# Fitting a minibinder to an MmcQ/YjbR family protein

The binder covers a surface of strands and loops where aromatic and aliphatic side chains lie beside several positively charged ones. This surface belongs to the target, an MmcQ/YjbR family DNA-binding protein from Bacillota.

Target sequence: MERGEIFREIEKFGGAVYDHPFEEDAETAVLRHAHTRRWFGVWIRVPKRYFGEGEGGEFCLNVKCPPDLSAALRQNYAAVLPAWHMNKLHWVTLRLHGDLPDGEIAQLLRLSYDMTLPRRQPRPPFG

Starting minibinder, 72 residues: QSLEENLENRIKETEDPEKKKALKKLLKLVKKIKKKHGSKALKDYEKFILIAAQSSEEDIEEQIEDLEKRFQ

The two are predicted to dock like this:
Amino acid sequence: MERGEIFREIEKFGGAVYDHPFEEDAETAVLRHAHTRRWFGVWIRVPKRYFGEGEGGEFCLNVKCPPDLSAALRQNYAAVLPAWHMNKLHWVTLRLHGDLPDGEIAQLLRLSYDMTLPRRQPRPPFG
Amino acid sequence: QSLEENLENRIKETEDPEKKKALKKLLKLVKKIKKKHGSKALKDYEKFILIAAQSSEEDIEEQIEDLEKRFQ
């Protein structure tokens, strides 16, 4: 799943934006709720050493994920790992060109967005 | 602008008392880590700390928890 496809997926949520908060790093993209500014994803270059795969880097997607689902996904998909540089209980790192299908990546993006909505406000039945 | 200066400015700009409290807690932890482990100890985490500080009280607390585990 490519960078542009990720941005098109979150546009479908109706309340998601992305930005590049670092002047010296035009590549790192943060996925946020437009109103609250709460983050639900980070598209970032991860060192391949993190995967035991030598030198260089690979763009990955960090998303928020329930701990039980995170554990199940990490057991079933090599492309799902504990989050790089983020809370490993509540976040996962997704490799975008591995054994995790694009449809599953899109569903995990939606889940992360939904989990980070304000909890005090009831959600409408149709989104 | 240093990590601490950014957090100090964020604290001033934040109206929500719970978020302001969490940001103050994060700033204290950043200073404690740098004093104990050196001024460069957080170099690899600065981006994530700054993004969390722009997010929610819950995300700031999650970042505090993670840093406490990493920098015992």

Nothing here rests on measurement: structures and binding effects alike are predicted.

The binder meets the target through helix 3, helix 4 and the loop between them. Each variant is made from, and compared with, the running best, initially the starting design.

## The faces of helices 3 and 4

What's the likely effect of K47N?

Prediction: Likely a loss in binding. On helix 3, Lys47 lies against target Phe22 and forms a salt bridge with target Asp25. Shorter, neutral asparagine keeps the ring contact but not the bridge, which probably contributes to the decline.

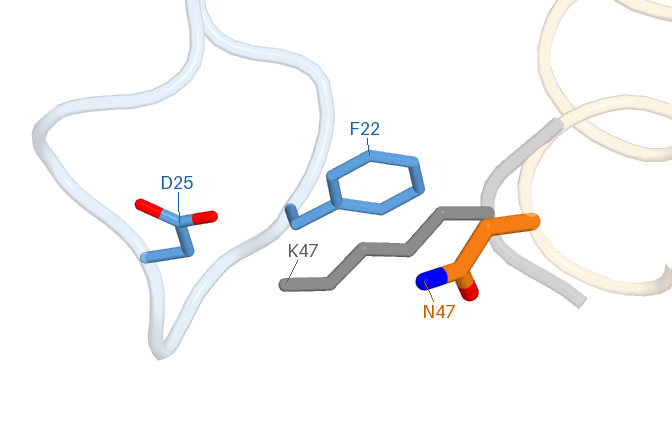
K47N beside target Phe22 and Asp25, with the old side chain gray, the new one orange and target residues blue. Only one of the repeated predictions is pictured each time, with dashes for its possible hydrogen bonds; some don't hold up in repeat predictions, and the text doesn't count them.

Should I expect E62D to boost binding?

Prediction: No, expect little change. On helix 4, Glu62 pairs with target Lys64. Aspartate gives up that salt bridge but adds hydrogen bonds to target Asn87 and Trp91, which may compensate.

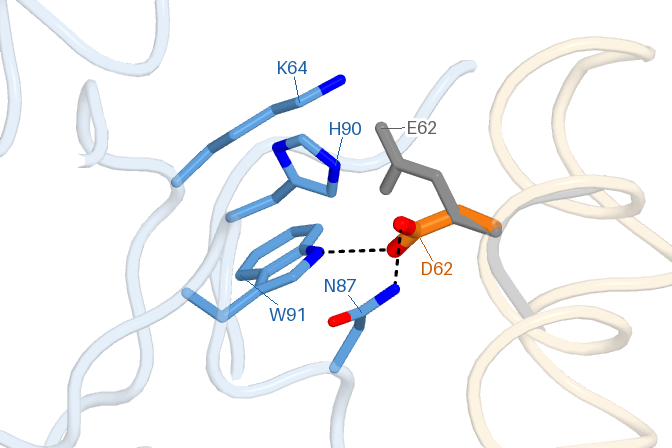
E62D with target Lys64, Asn87, His90 and Trp91.

How would you characterise the impact of Y45F, K47M and D59K on the bound state?

Prediction: It is greatly destabilised, and no reliable pose emerges. Binder Tyr45 touches target His85, while binder Asp59 pairs with target Arg38 and Lys64. Lysine at 59 would face like charges, and methionine at 47 cannot form a salt bridge, though the swaps' effects cannot be separated.

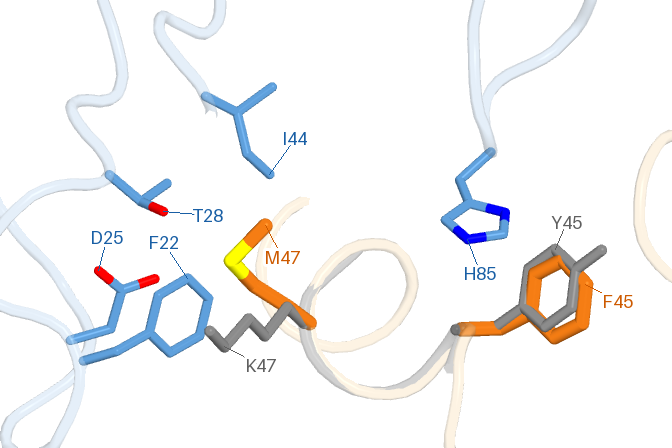
K47M and Y45F overlaid on the earlier pose, near target Phe22, Asp25 and His85.

Can I order K47I, I51D and R70D together without worrying about losing binding?

Prediction: No, binding likely drops sharply, leaving the binder's placement uncertain. Binder Ile51 nestles among target Phe22, Val30 and Trp39, where burying a charge should be costly. Replacing binder Arg70 might ease repulsion from target Lys88, but any benefit is masked.

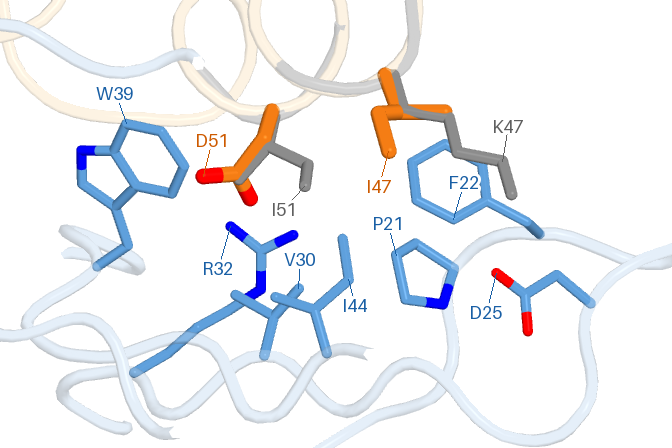
I51D and K47I overlaid on the earlier pose, near target Phe22, Asp25, Val30 and Trp39.

Suppose D66S were present. Would this become a poorer binder?

Prediction: No, about as good as before. Aspartate and serine on helix 4 both rest against target Asn87, suggesting that this contact needs no charge.

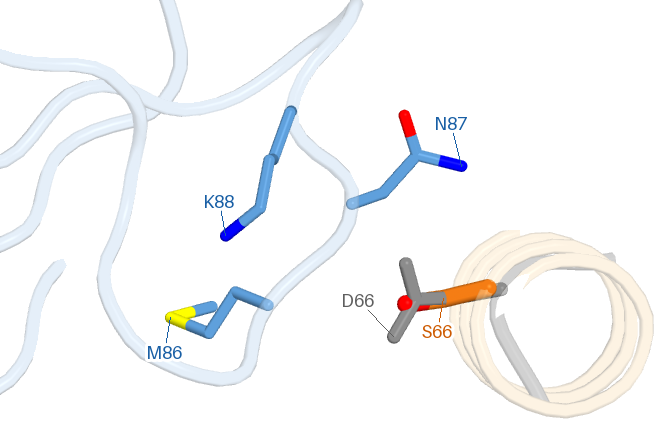
D66S with target Met86, Asn87 and Lys88.

Assuming a variant with I51N, D59T and E65L were built, would it beat the running best?

Prediction: Probably not; it would fall far short, with no dependable pose. Asparagine brings a polar group to the hydrophobic patch, and threonine cannot keep binder Asp59's salt bridges. Both are likelier causes than losing binder Glu65, which only grazes target Asn87.

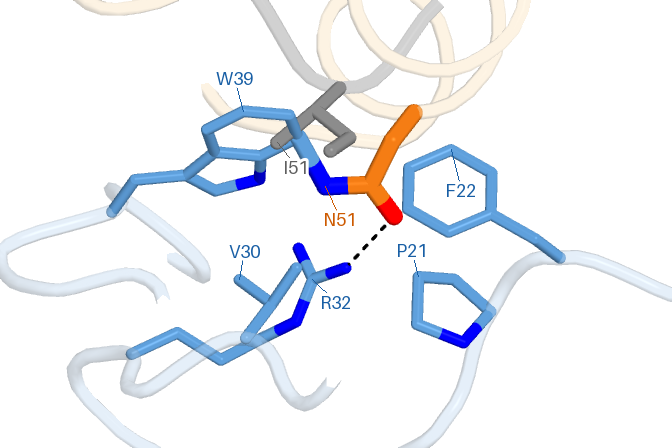
I51N with target Phe22, Val30 and Trp39.

What's the likely effect of Y45R?

Prediction: Likely no real change. Arginine on helix 3 leans on target His85 as tyrosine does, so an aromatic ring seems optional here.

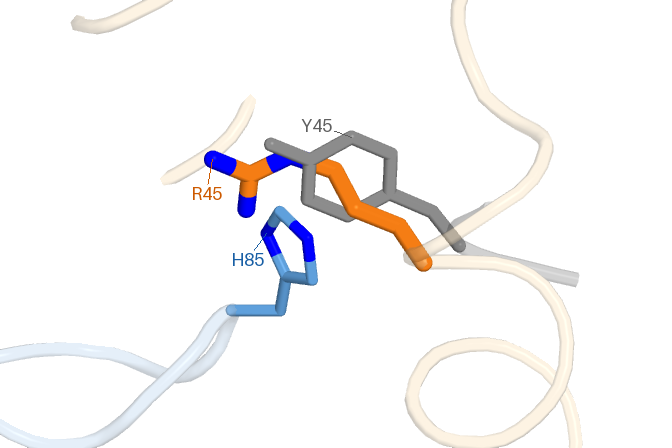
Y45R beside target His85.

Should I expect E62K to boost binding?

Prediction: No, expect a decline. Lysine makes no lasting target contact, and binder Asp59 also loses its bridge to target Lys64. Since aspartate is tolerated at 62, charge repulsion is a plausible cause.

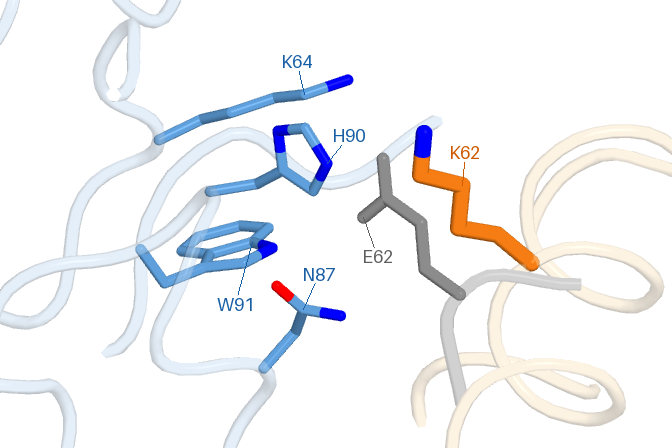
E62K with target Lys64, Asn87, His90 and Trp91.

How do D44E, S56A and D66H together affect the bound state?

Prediction: It is greatly stabilised, and this variant becomes the running best. On helix 3, the longer Glu44 gains a salt bridge to target Arg49 and a hydrogen bond to target His85. Binder His66 touches target Met86 as well as Asn87. In the binder's loop, Ala56 stays against target Arg38 without serine's hydrogen bond. The added contacts may explain the gain, but no single swap can be credited.

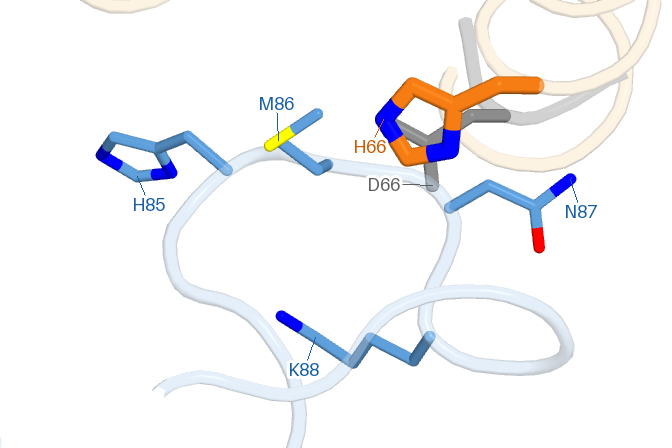
D66H with target His85, Met86, Asn87 and Lys88.

## Around the target's Trp39

Can I order I51V without worrying about losing binding?

Prediction: Yes, binding should hold steady. Valine is one carbon smaller but still branched and hydrophobic, and it keeps the contacts with target Phe22, Val30 and Trp39. The running best retains isoleucine.

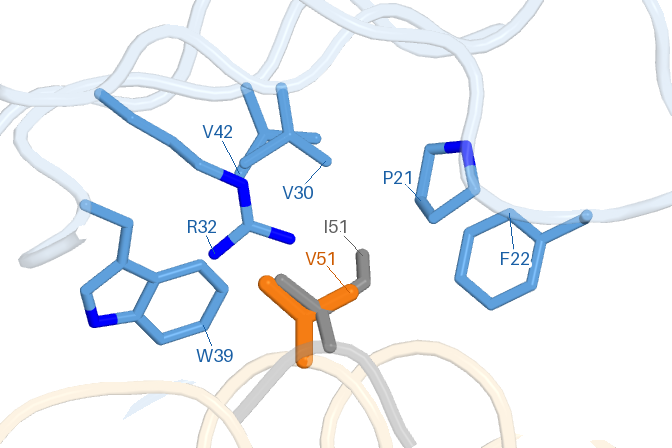
I51V among target Phe22, Val30 and Trp39.

Suppose Q63M were present. Would this become a poorer binder?

Prediction: No, a better one, and the swap is carried forward. On helix 4, Gln63 only brushes target Trp39, and methionine has no consistent target contact. The contacts do not explain the gain.

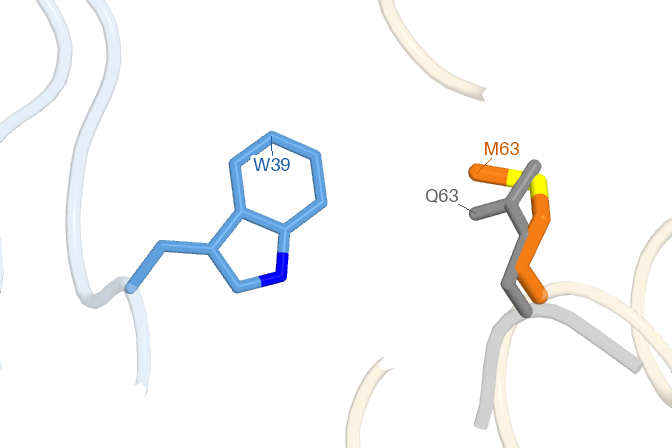
Q63M near target Trp39.

Assuming the S55T variant were built, would it beat the running best?

Prediction: Probably not; it would fall far short. In the binder's loop, Ser55 hydrogen-bonds to target Arg32, whereas threonine bonds to the backbone of target Trp39. That switch alone seems insufficient, since serine makes it harmlessly in the I51V variant. Threonine's extra methyl may instead shift the fit: binder Phe48 loses contact with target Trp39, and binder Glu62 loses a bridge to target Arg38.

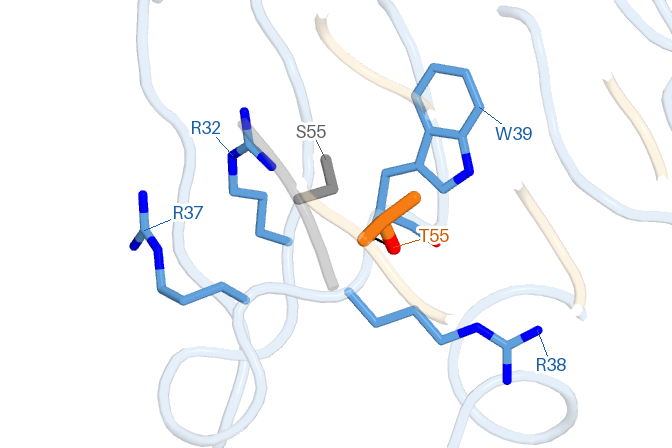
S55T with target Arg32, Arg37, Arg38 and Trp39.

## Across the helices and the connecting loop

What's the likely effect of Y45F?

Prediction: Likely no real change. Phenylalanine keeps the contact with target His85, so the hydroxyl appears dispensable. This points toward K47M or D59K as the trouble in the earlier combination.

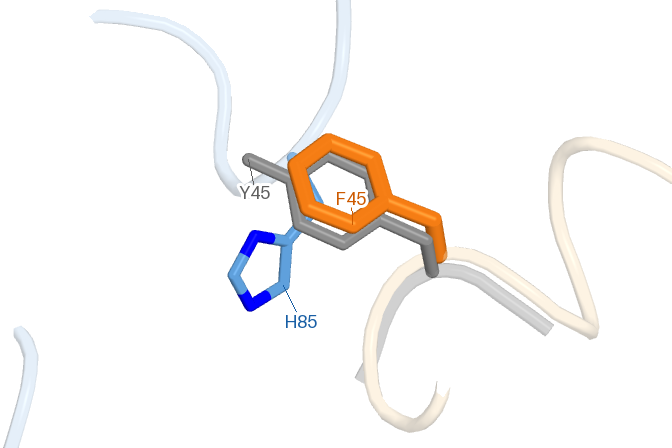
Y45F beside target His85.

Should I expect E44S, E58R and D59L to boost binding?

Prediction: No, expect a steep decline, with no trustworthy pose. The swaps remove the binder acids paired with target Arg49 and Arg38, while binder position 58, at the fringe of Arg38, turns positive. Poorer charge matching is a reasonable inference.

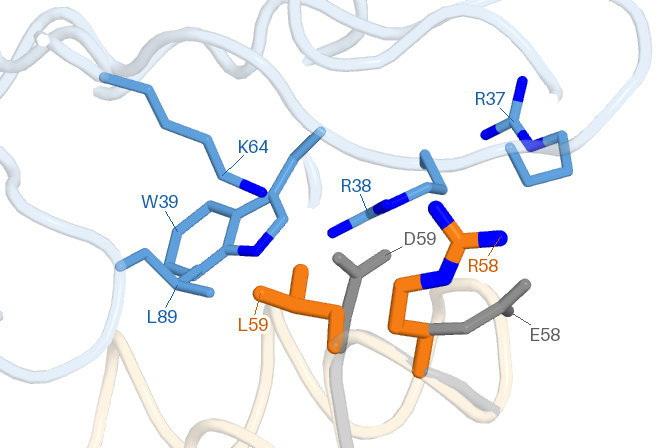
D59L and E58R overlaid on the earlier pose, near target Arg38, Trp39 and Lys64.

How would you characterise the impact of N6K on the bound state?

Prediction: It is stabilised, and the swap joins the running best. Position 6 lies on helix 1, where neither side chain holds a target contact. An effect on the binder's own fold is possible, but the contacts offer no explanation.

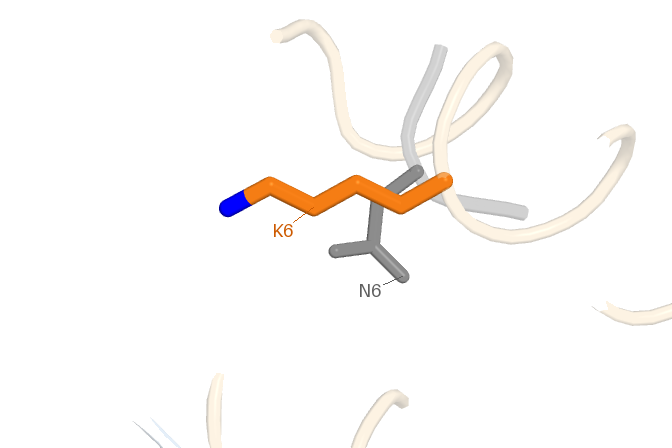
N6K, with no target residue close enough to draw.

Can I order S55M without worrying about losing binding?

Prediction: No, binding likely drops sharply, and the pose becomes uncertain. Methionine lacks the hydroxyl that binder Ser55 offers target Arg32 and needs more room. Together with S55T, this suggests a tight space at the loop.

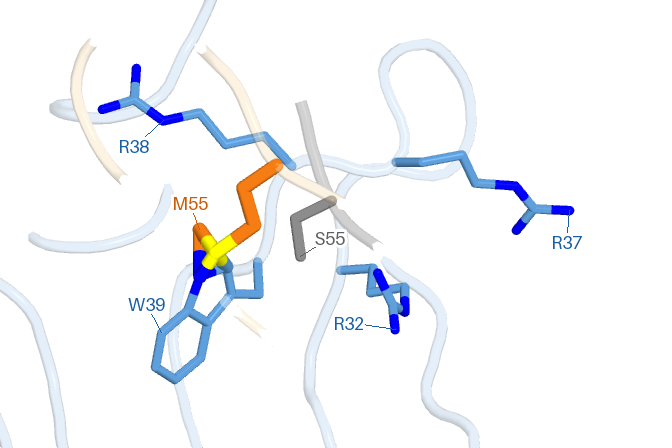
S55M with target Arg32, Arg37, Arg38 and Trp39.

Suppose I51L, Q54R and H66I were present. Would this become a poorer binder?

Prediction: Yes, a far poorer one, without a convincing pose. Leucine changes the shape presented to the hydrophobic patch, arginine brings positive charge near target Arg32 and Arg37, and isoleucine replaces the ring against target Met86 and Asn87. Any of these could contribute.

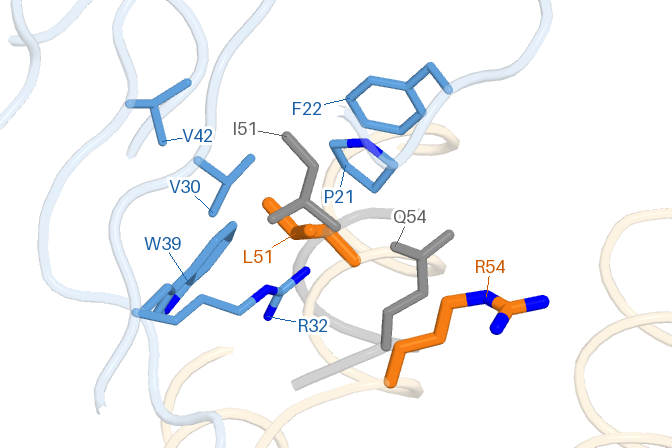
I51L and Q54R with target Phe22, Val30, Arg32 and Trp39.

Assuming a variant with Y45L, L50Y and E62I were built, would it beat the running best?

Prediction: Probably not; it would trail by a wide margin. Binder Leu45 and Tyr50 still touch target His85 and Phe22, respectively. Binder Ile62 trades salt bridges with target Arg38 and Lys64 for contacts with Asn87 and His90, and binder Phe48 again loses target Trp39. The missing charge may matter, but this variant does not isolate it.

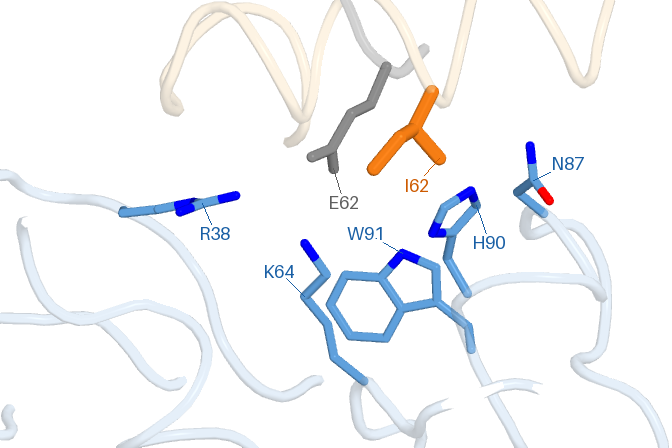
E62I with target Arg38, Lys64, Asn87 and His90.

## The whole interface

The overall best carries N6K, D44E, S56A, Q63M and D66H. It is predicted to bind far better than the start, with a confidently modelled interface.

Final sequence: QSLEEKLENRIKETEDPEKKKALKKLLKLVKKIKKKHGSKALKEYEKFILIAAQSAEEDIEEMIEHLEKRFQ

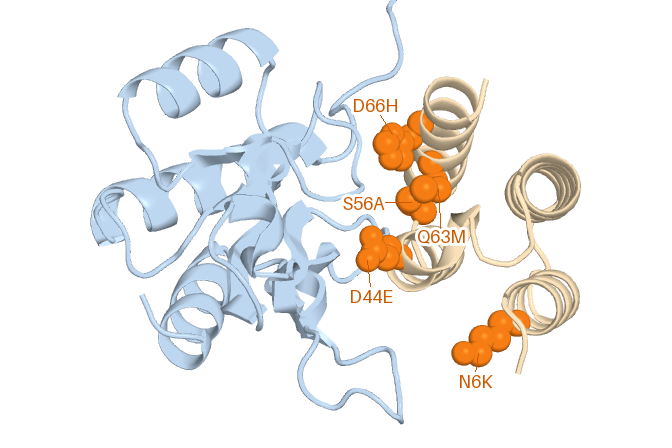
The final complex, with the target pale blue, the binder pale orange and side chains that differ from the start as orange spheres.

The predictions favor a hydrophobic centre on helix 3. Binder Phe48, never swapped, touches target Trp39, Ile44, Trp84, His85 and Met86, while isoleucine or valine at 51 fits against target Phe22, Val30 and Trp39. Around this centre they favor matching charges: binder Lys47 for target Asp25, and acids at binder positions 59 and 62 near target Arg38 and Lys64.

Elsewhere on the binder, they favor a small serine at 55, the combination of Glu44, Ala56 and His66, and, for unclear reasons, Met63 and Lys6. Position 45 accepts tyrosine, phenylalanine or arginine. They argue against enlarging Ser55, replacing Lys47 with asparagine or making 62 positive and, from combined swaps only, against a polar residue at 51 or losing the acid at 59.